The target is invasion protein IalB from Bradyrhizobium.

Target sequence: MMRENNAGGYMRANQVSVLAMMLFAGTVCAHAKDERQIVGSWIVSNNEDRFGKGGTFVAAVLDQNGGTALAVRCIEKDLSIAVIDSSQDPKPLKVGTAYVVKMRTDKEPIMTTAGKAIGDRLIQFDTQADMVRTIRKGRETAIRLENDNGVSRTLIFPTKGNMKALARVADECNLD

Starting nanobody, numbered sequentially along the chain: EVQLVESGGGLVQAGGSLRLSCVASGINVEFVFIAWYRQPPGNERDWVATIFLDRINYADSVKGRFTVSRDNAKNTLYLQMNSLEPEDTATYYCWDALNDIWGQGTLVTVSS

Predicted structure:
């Protein structure tokens, strides 16, 4: 998924009129507002797609210092891990910037993969299913991002609640 | 689906205040990962502030002058902007990080 730098990206708008909101008012139950949930340290956002493309299932957790989130996503059956950096630098990332990503969950072996800036604040990893399985089993995941210029930073994500938080991603992206 | 609509922008003199609103639908602002950004004329979009659940972080350039708050009953986030300066002139956007959804923006012009 590629995000444009402009306000609004690919997606238009917002479009859906106030009238459409009124048409659904009578069918919304008290719990329907909560496609989002808190599970331990995670926000979980699940959005089904009735037309067969597979929906969007996301769990995100904030690093210890705040300002950066680790997201594990199953988007239209495509598994990905991303870092969402809302505060590292006021300026947007340069799309296409490459990273070496090192991941360590608890005392498990270090896993290495590539990452790329794919939006203003989004770095997506080349994601292997075992990375997600490893995150899902541990209590803390450290991510080190190292760009082409050799500049690196380390992010530490306390991941309490990860088995439950990642259950829909695991199911929808066939991790089990 | 998620929609975010900003409002409250306008013309204000330096030293003045404005409060921006970001009205959300399709999500509950109690369970948010939302950021405020601003785009000065002719420039790229700059981060202003982020709210992740109960944690709020601000860009250094606005700390002490800007405050994020929320009103759950109205499903609205606010950006209170005090001690405004001409460099705060920009279109202000809210962004839902989990769905990668941007609002349309609201223009703030700070005159000297």
């Amino acid at each position: 998924m590629m995000r444009e730098n402009n306000a609004g990206g690919y997606m238009r708008a917002n479009q859906v009129s106030v009238l459409a909101m009124m048409l659904f008012a009578g069918t919304v139950c008290a719990h329907a507002k909560d496609e989002r949930q808190i599970v331990g340290s995670w926000i979980v956002s699940n959005n089904e797609d009735r037309f067969g493309k597979g929906g969007t299932f996301v769990a995100a957790v904030l690093d210890q210092n705040g300002g950066t989130a680790l997201a594990v996503r199953c988007i239209e059956k495509d598994l990905s891990i991303a870092v969402i950096d809302s505060s590292q630098d006021p300026k947007p990332l340069k799309v296409g910037t490459a990273y070496v990503v090192k991941m360590r969950t608890d005392k498990e072996p270090i896993m290495t993969t590539a990452g790329k800036a794919i939006g203003d604040r989004l770095i997506q990893f080349d994601t292997q299913a075992d990375m997600v399985r490893t995150i899902r089993k541990g209590r803390e995941t450290a991510i080190r991002l190292e760009n082409d210029n050799g500049v690196s930073r380390t992010l530490i994500f306390p991941t309490k609640g990860n088995m439950k938080a990642l259950a829909r991603v695991a199911d929808e992206c066939n991790l089990d | 689906e998620v929609q975010l609509v900003e409002s409250g922008g306008g013309l204000v003199q330096a030293g003045g205040s404005l409060r921006l609103s970001c009205v959300a639908s399709g999500i509950n602002v109690e369970f948010v990962f939302i950021a405020w950004y601003r785009q000065p004329p002719g420039n790229e979009r700059d981060w202003v502030a982020t709210i992740f659940l109960d944690r709020i972080n601000y860009a250094d350039s606005v700390k002490g002058r800007f405050t994020v708050s929320r009103d759950n009953a109205k499903n609205t986030l606010y950006l209170q902007m005090n001690s405004l300066e001409p460099e705060d002139t920009a279109t202000y956007y809210c962004w839902d990080a989990l769905n990668d959804i941007w609002g349309q923006g609201t223009l703030v012009t700070v005159s000297s």

All structures and binding effects described here were computed, and none was measured.

The first step was N28Y, in the binder's CDR1, where the asparagine had no steady contact with the target. Next to the running best, still the starting design, the variant was predicted to bind worse. It could not be placed reliably on the target, and the swap was dropped. No lost contact explained this, though a bulky ring may have disturbed the loop's shape.

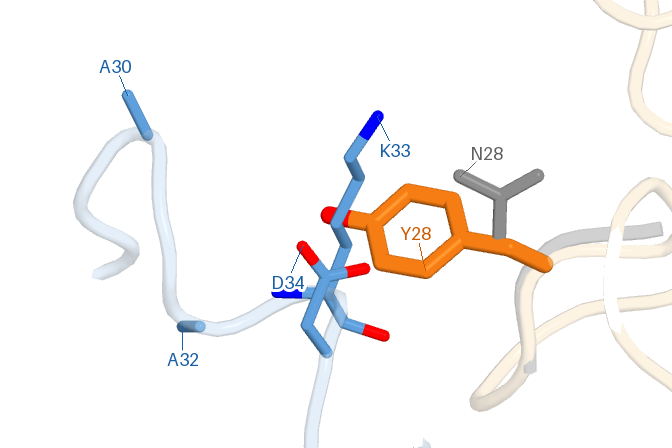
N28Y laid onto the earlier pose near target A30, A32, K33 and D34, with the old side chain gray, the new one orange and target residues blue. Dashes in these pictures mark polar contacts in a single prediction; the description keeps to bonds found in a majority of the models.

The second step combined V32F in CDR1 with R55G in CDR2. V32 only grazed target R36 and I43, while R55 lay against target L62 and hydrogen-bonded to the backbone of Q64. The predicted consequence for complex formation was a loss. No dependable pose emerged, and neither swap was kept. Phenylalanine may have crowded its site, or glycine may have cost the arginine's contacts.

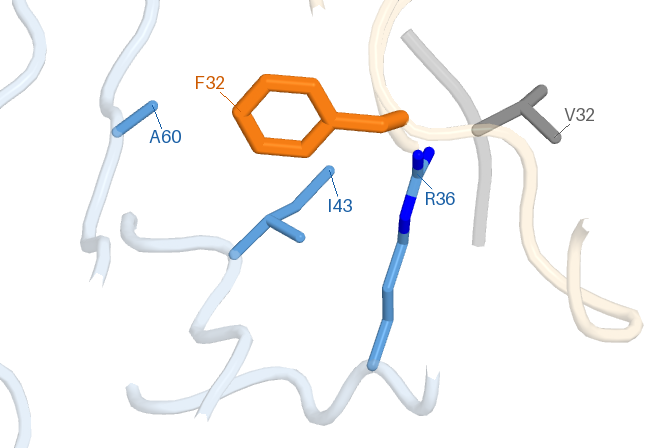
V32F with target R36, I43 and A60.

The third step, F33N, replaced a CDR1 ring that rested on target A69, I84 and S86. The modelled interaction suffered. The binder's placement became uncertain, and F33 stayed. A small polar amide was probably a poor cover for the nonpolar strand residues A69 and I84.

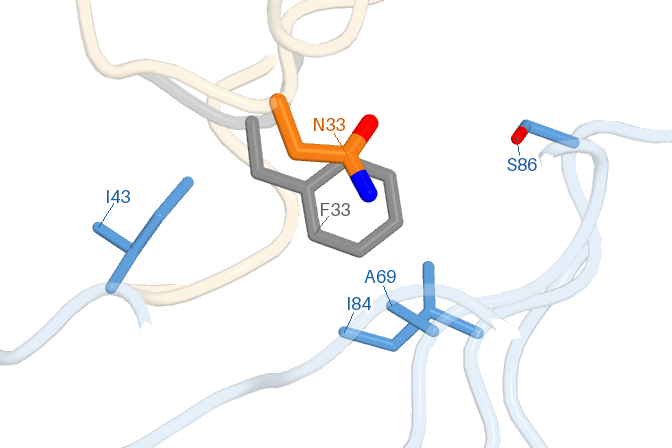
F33N with target I43, A69, I84 and S86.

The fourth step was F31D in CDR1. F31 touched target I38 and made a hydrogen bond to R36 through its own backbone. Against the running best, the swap was predicted to leave a poorer binder. It gave no trustworthy pose and was discarded. Although aspartate might seem a natural partner for R36, a charge beside the nonpolar I38 was probably costly.

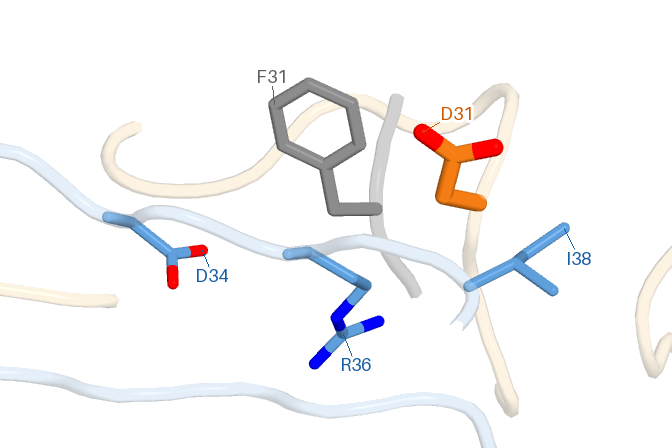
F31D with target D34, R36 and I38.

The fifth step changed neighbours in CDR2, with F52L and L53G. F52 covered target I43, V61 and L62, and L53 met I38 and I43. Next to the running best, this variant was expected to bind worse. Its position was unresolved, and both swaps were dropped. Each took nonpolar surface away from the same hydrophobic patch, so either could have been responsible.

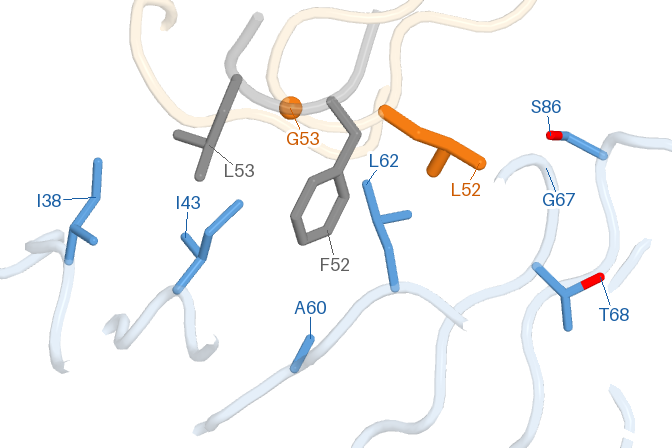
F52L and L53G with target residues including I38, I43, A60 and L62.

The sixth step paired F33W with R55V, changing the ring over target A69, I84 and S86 and the arginine that reached L62 and the Q64 backbone. For complex formation, the prediction was a loss. The model found no convincing arrangement, and the pair was set aside. Tryptophan may have been too large, but valine also lacked arginine's reach and hydrogen-bond donors.

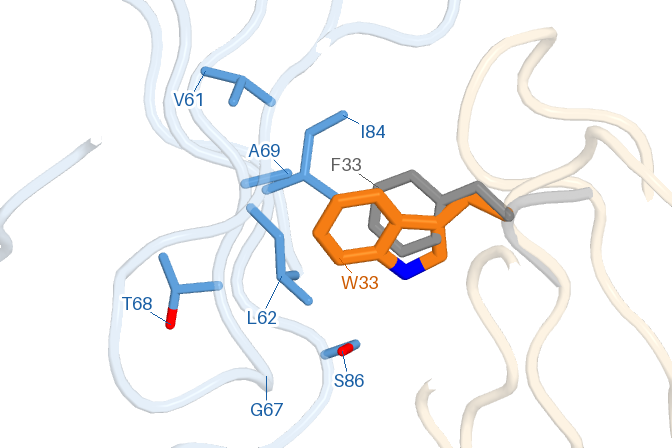
F33W laid onto the earlier pose, with target residues including L62, A69, I84 and S86.

The seventh step, E30R, reversed the charge of a CDR1 residue that had no lasting target contact. The predicted interaction was essentially unaffected. R30 found no steady partner either, and elsewhere binder L98 lost touch with target I43. The side chain at position 30 probably faced solvent, where its charge mattered little. E30 was retained.

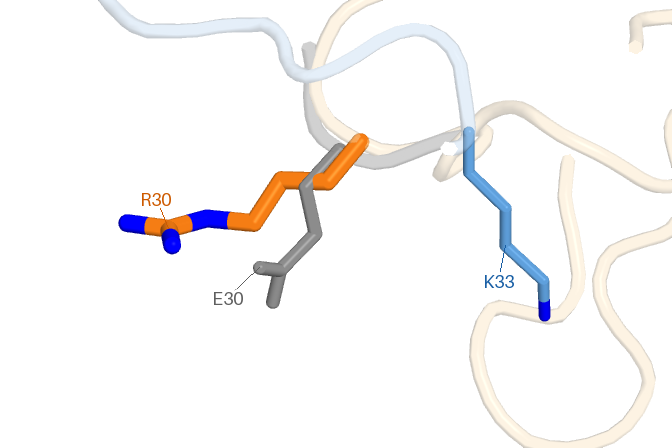
E30R with target K33.

The eighth step joined R55K to D96T. R55 contacted target L62 and the Q64 backbone, and D96, in CDR3, formed a salt bridge with target R36. Against the running best, the pair was predicted to make a poorer binder. No reliable pose was obtained, and neither swap went forward. Neutral threonine could not form the salt bridge, a plausible cause, although lysine may also have been an imperfect substitute for arginine.

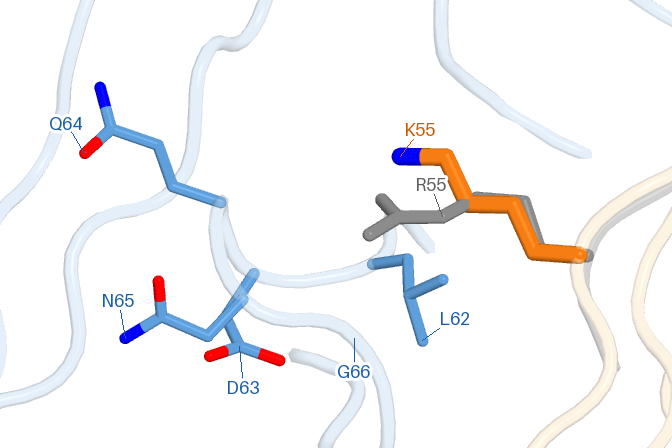
R55K laid onto the earlier pose, with target L62, D63, Q64, N65 and G66.

The ninth step was L98I, at a CDR3 leucine lying against target R36 and I43. Next to the running best, the variant was predicted to bind about equally well. The pose shifted, and I98 touched R36 but not I43. As in the seventh step, that I43 contact appeared dispensable. The swap was not adopted.

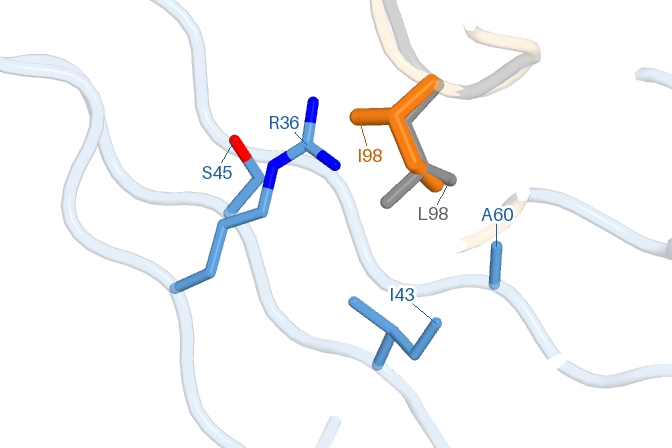
L98I with target R36, I43, S45 and A60, the old binder laid onto the new pose.

The tenth step combined T50Q with D96L. T50, in CDR2, sat against target S86 and hydrogen-bonded to it, while D96 paired with R36. The computed effect on complex formation was a loss. The variant had no well-defined placement and was dropped. Leucine removed the acid facing R36, and glutamine may have been too long for the close fit with S86, but the effects could not be separated.

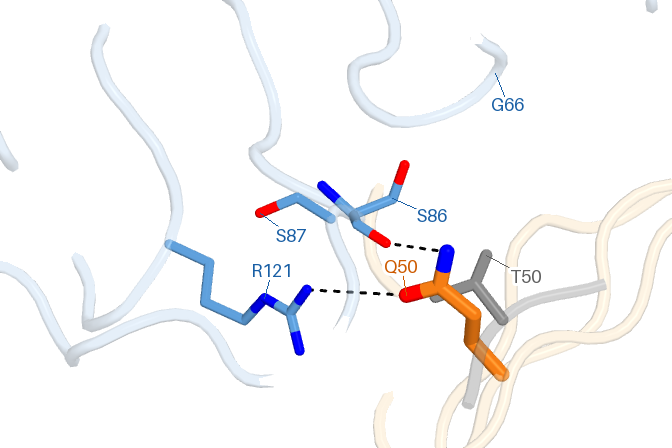
T50Q with target G66, S86, S87 and R121.

The eleventh step made T50G and F52N, at the threonine bonded to target S86 and the ring over I43, V61 and L62. The predicted interaction with the target suffered. Its geometry was left uncertain, and the starting design remained the running best. Glycine offered no hydroxyl to S86, and asparagine put a polar group on a hydrophobic patch, either of which could have hurt.

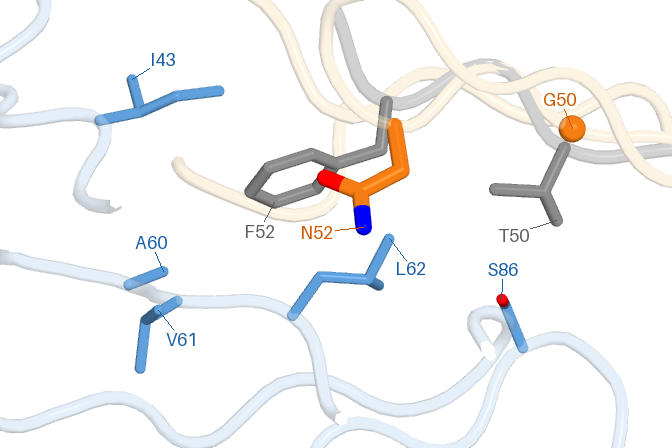
T50G and F52N laid onto the earlier pose, with target I43, A60, V61, L62 and S86.

The twelfth step paired F31V with D100W. F31 touched target I38 and bonded to R36 through its backbone, whereas D100, in CDR3, had no steady partner. Against the running best, the pair was predicted to yield a better binder, and both swaps were carried forward. In a shifted pose, V31 nestled against target R36, Q37 and I43, and W100 lay against R73, I118 and L122. Binder F33 also reached target A60, and binder N57 gained a hydrogen bond to the backbone of target G66.

Tryptophan suited a site offering aliphatic side chains and an arginine that could lie along its ring. Valine, unlike the aspartate tried earlier, kept position 31 nonpolar. Both may have helped, but neither was tested alone.

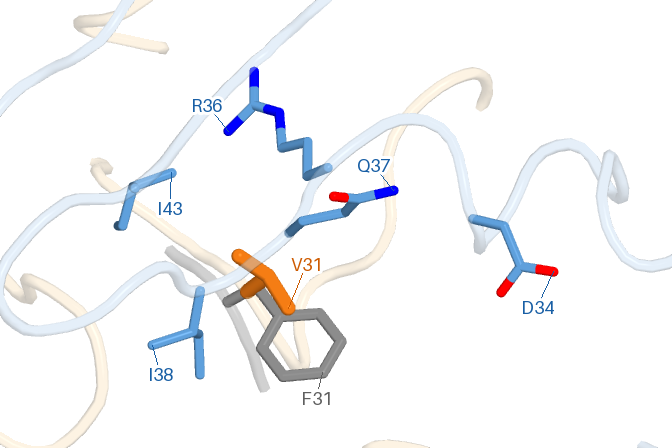
F31V with target D34, R36, Q37, I38 and I43.

The thirteenth step made F52L and N57D in CDR2. F52 now covered target I43, A60, V61 and L62, and N57 touched G66 and bonded to its backbone. Next to the new running best, the variant was predicted to bind worse. It could not be positioned with confidence and was discarded. Leucine offered less surface, and aspartate lacked the amide that may have donated the bond to G66.

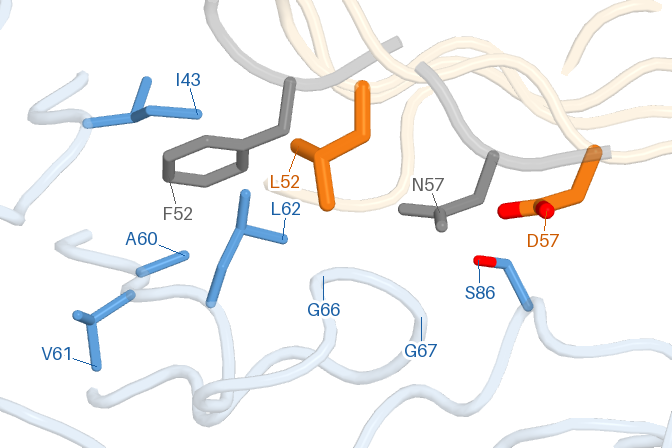
F52L and N57D with target residues including I43, A60, V61, L62 and G66.

The fourteenth step tested F52L alone, at the same ring over target I43, A60, V61 and L62. Its predicted consequence for complex formation was a loss, so F52 stayed. L52 reached only L62, and binder V31 lost contact with target Q37. Hydrophobic character alone was apparently not enough, and the broad ring seemed necessary to span the patch. This swap may therefore have contributed to the earlier losses that included it.

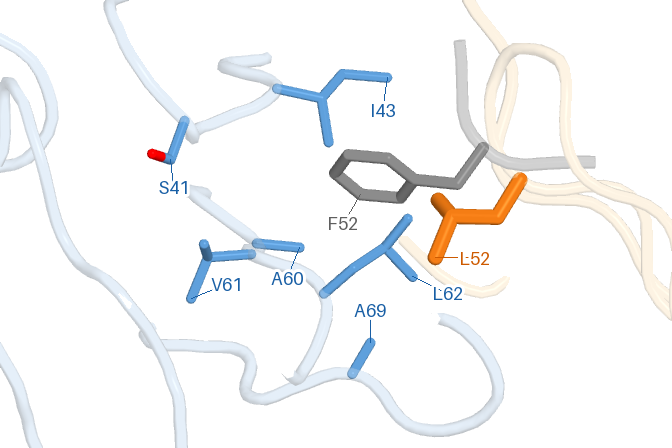
F52L with target S41, I43, A60, V61, L62 and A69.

The fifteenth step was V32S, at the CDR1 valine that only brushed target R36 and I43. The modelled interaction benefited, and the swap joined the running best. S32 touched those residues just as lightly, while binder R55 gained a hydrogen bond to the backbone of target N65. The serine's own contacts did not explain the gain. A smaller side chain may have let the loops settle, which would also fit the loss in the pair containing V32F.

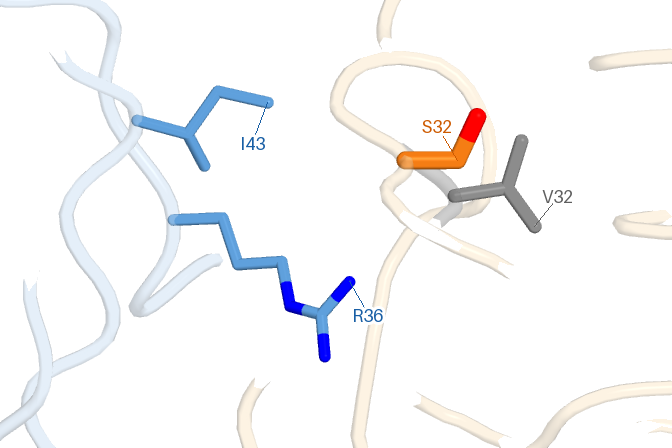
V32S with target R36 and I43.

The sixteenth step was N99E in CDR3, where the asparagine made only glancing contact with target R36, S45, T56 and R73. Against the running best, the swap was predicted to give a far better binder, and it was kept. E99 formed a salt bridge with target R36, hydrogen-bonded to N47 and lay against T56. Binder N28 gained a hydrogen bond to the R36 backbone, and binder D60 no longer sat close to the like-charged target D89. Glutamate's extra length and negative charge probably turned a near miss into firm pairing with this basic, polar site.

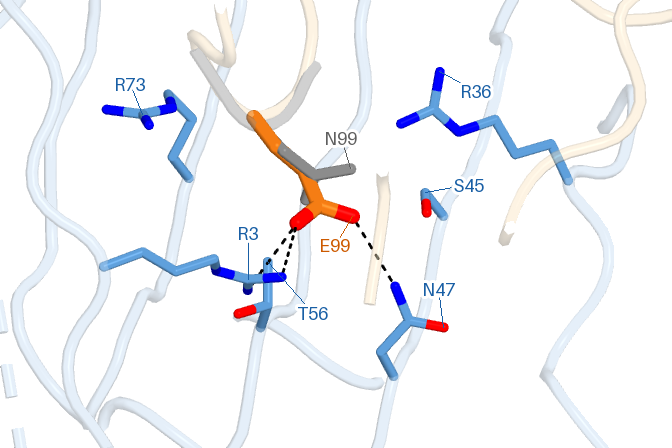
N99E with target R3, R36, S45, N47, T56 and R73.

The best design overall carried F31V, V32S, N99E and D100W. It was predicted to bind far better than the starting nanobody, with a confidently modelled interface.

Final sequence: EVQLVESGGGLVQAGGSLRLSCVASGINVEVSFIAWYRQPPGNERDWVATIFLDRINYADSVKGRFTVSRDNAKNTLYLQMNSLEPEDTATYYCWDALEWIWGQGTLVTVSS

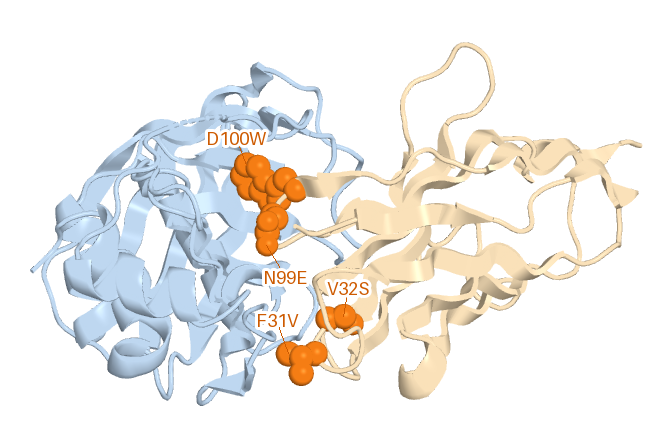
The whole final complex, with the target pale blue, the binder pale orange and the side chains that differ from the start as orange spheres.

For this target, the predictions favored acidic side chains around its loop residue R36. Binder D96 and E99 both paired with it, and glutamate at 99 gave the largest predicted gain. On the target's strands, they favored hydrophobic cover: binder F52 over I43, A60, V61 and L62, F33 over A60, A69 and I84, and L53 over I38 and I43. Binder W95 added contact with I84 and L122. A nonpolar residue at binder position 31 and tryptophan at 100, facing target R73, I118 and L122, were favored as a pair, and serine was preferred to valine at 32.

Binder T50, R55 and N57 supplied hydrogen bonds to target S86 and the N65 and G66 backbone. They appeared worth keeping, although, like L53 and D96, they were only changed alongside other swaps. Arginine at 30 and isoleucine at 98 made little difference. The predictions argued against shrinking F52, and against asparagine at 33, aspartate at 31 and tyrosine at 28.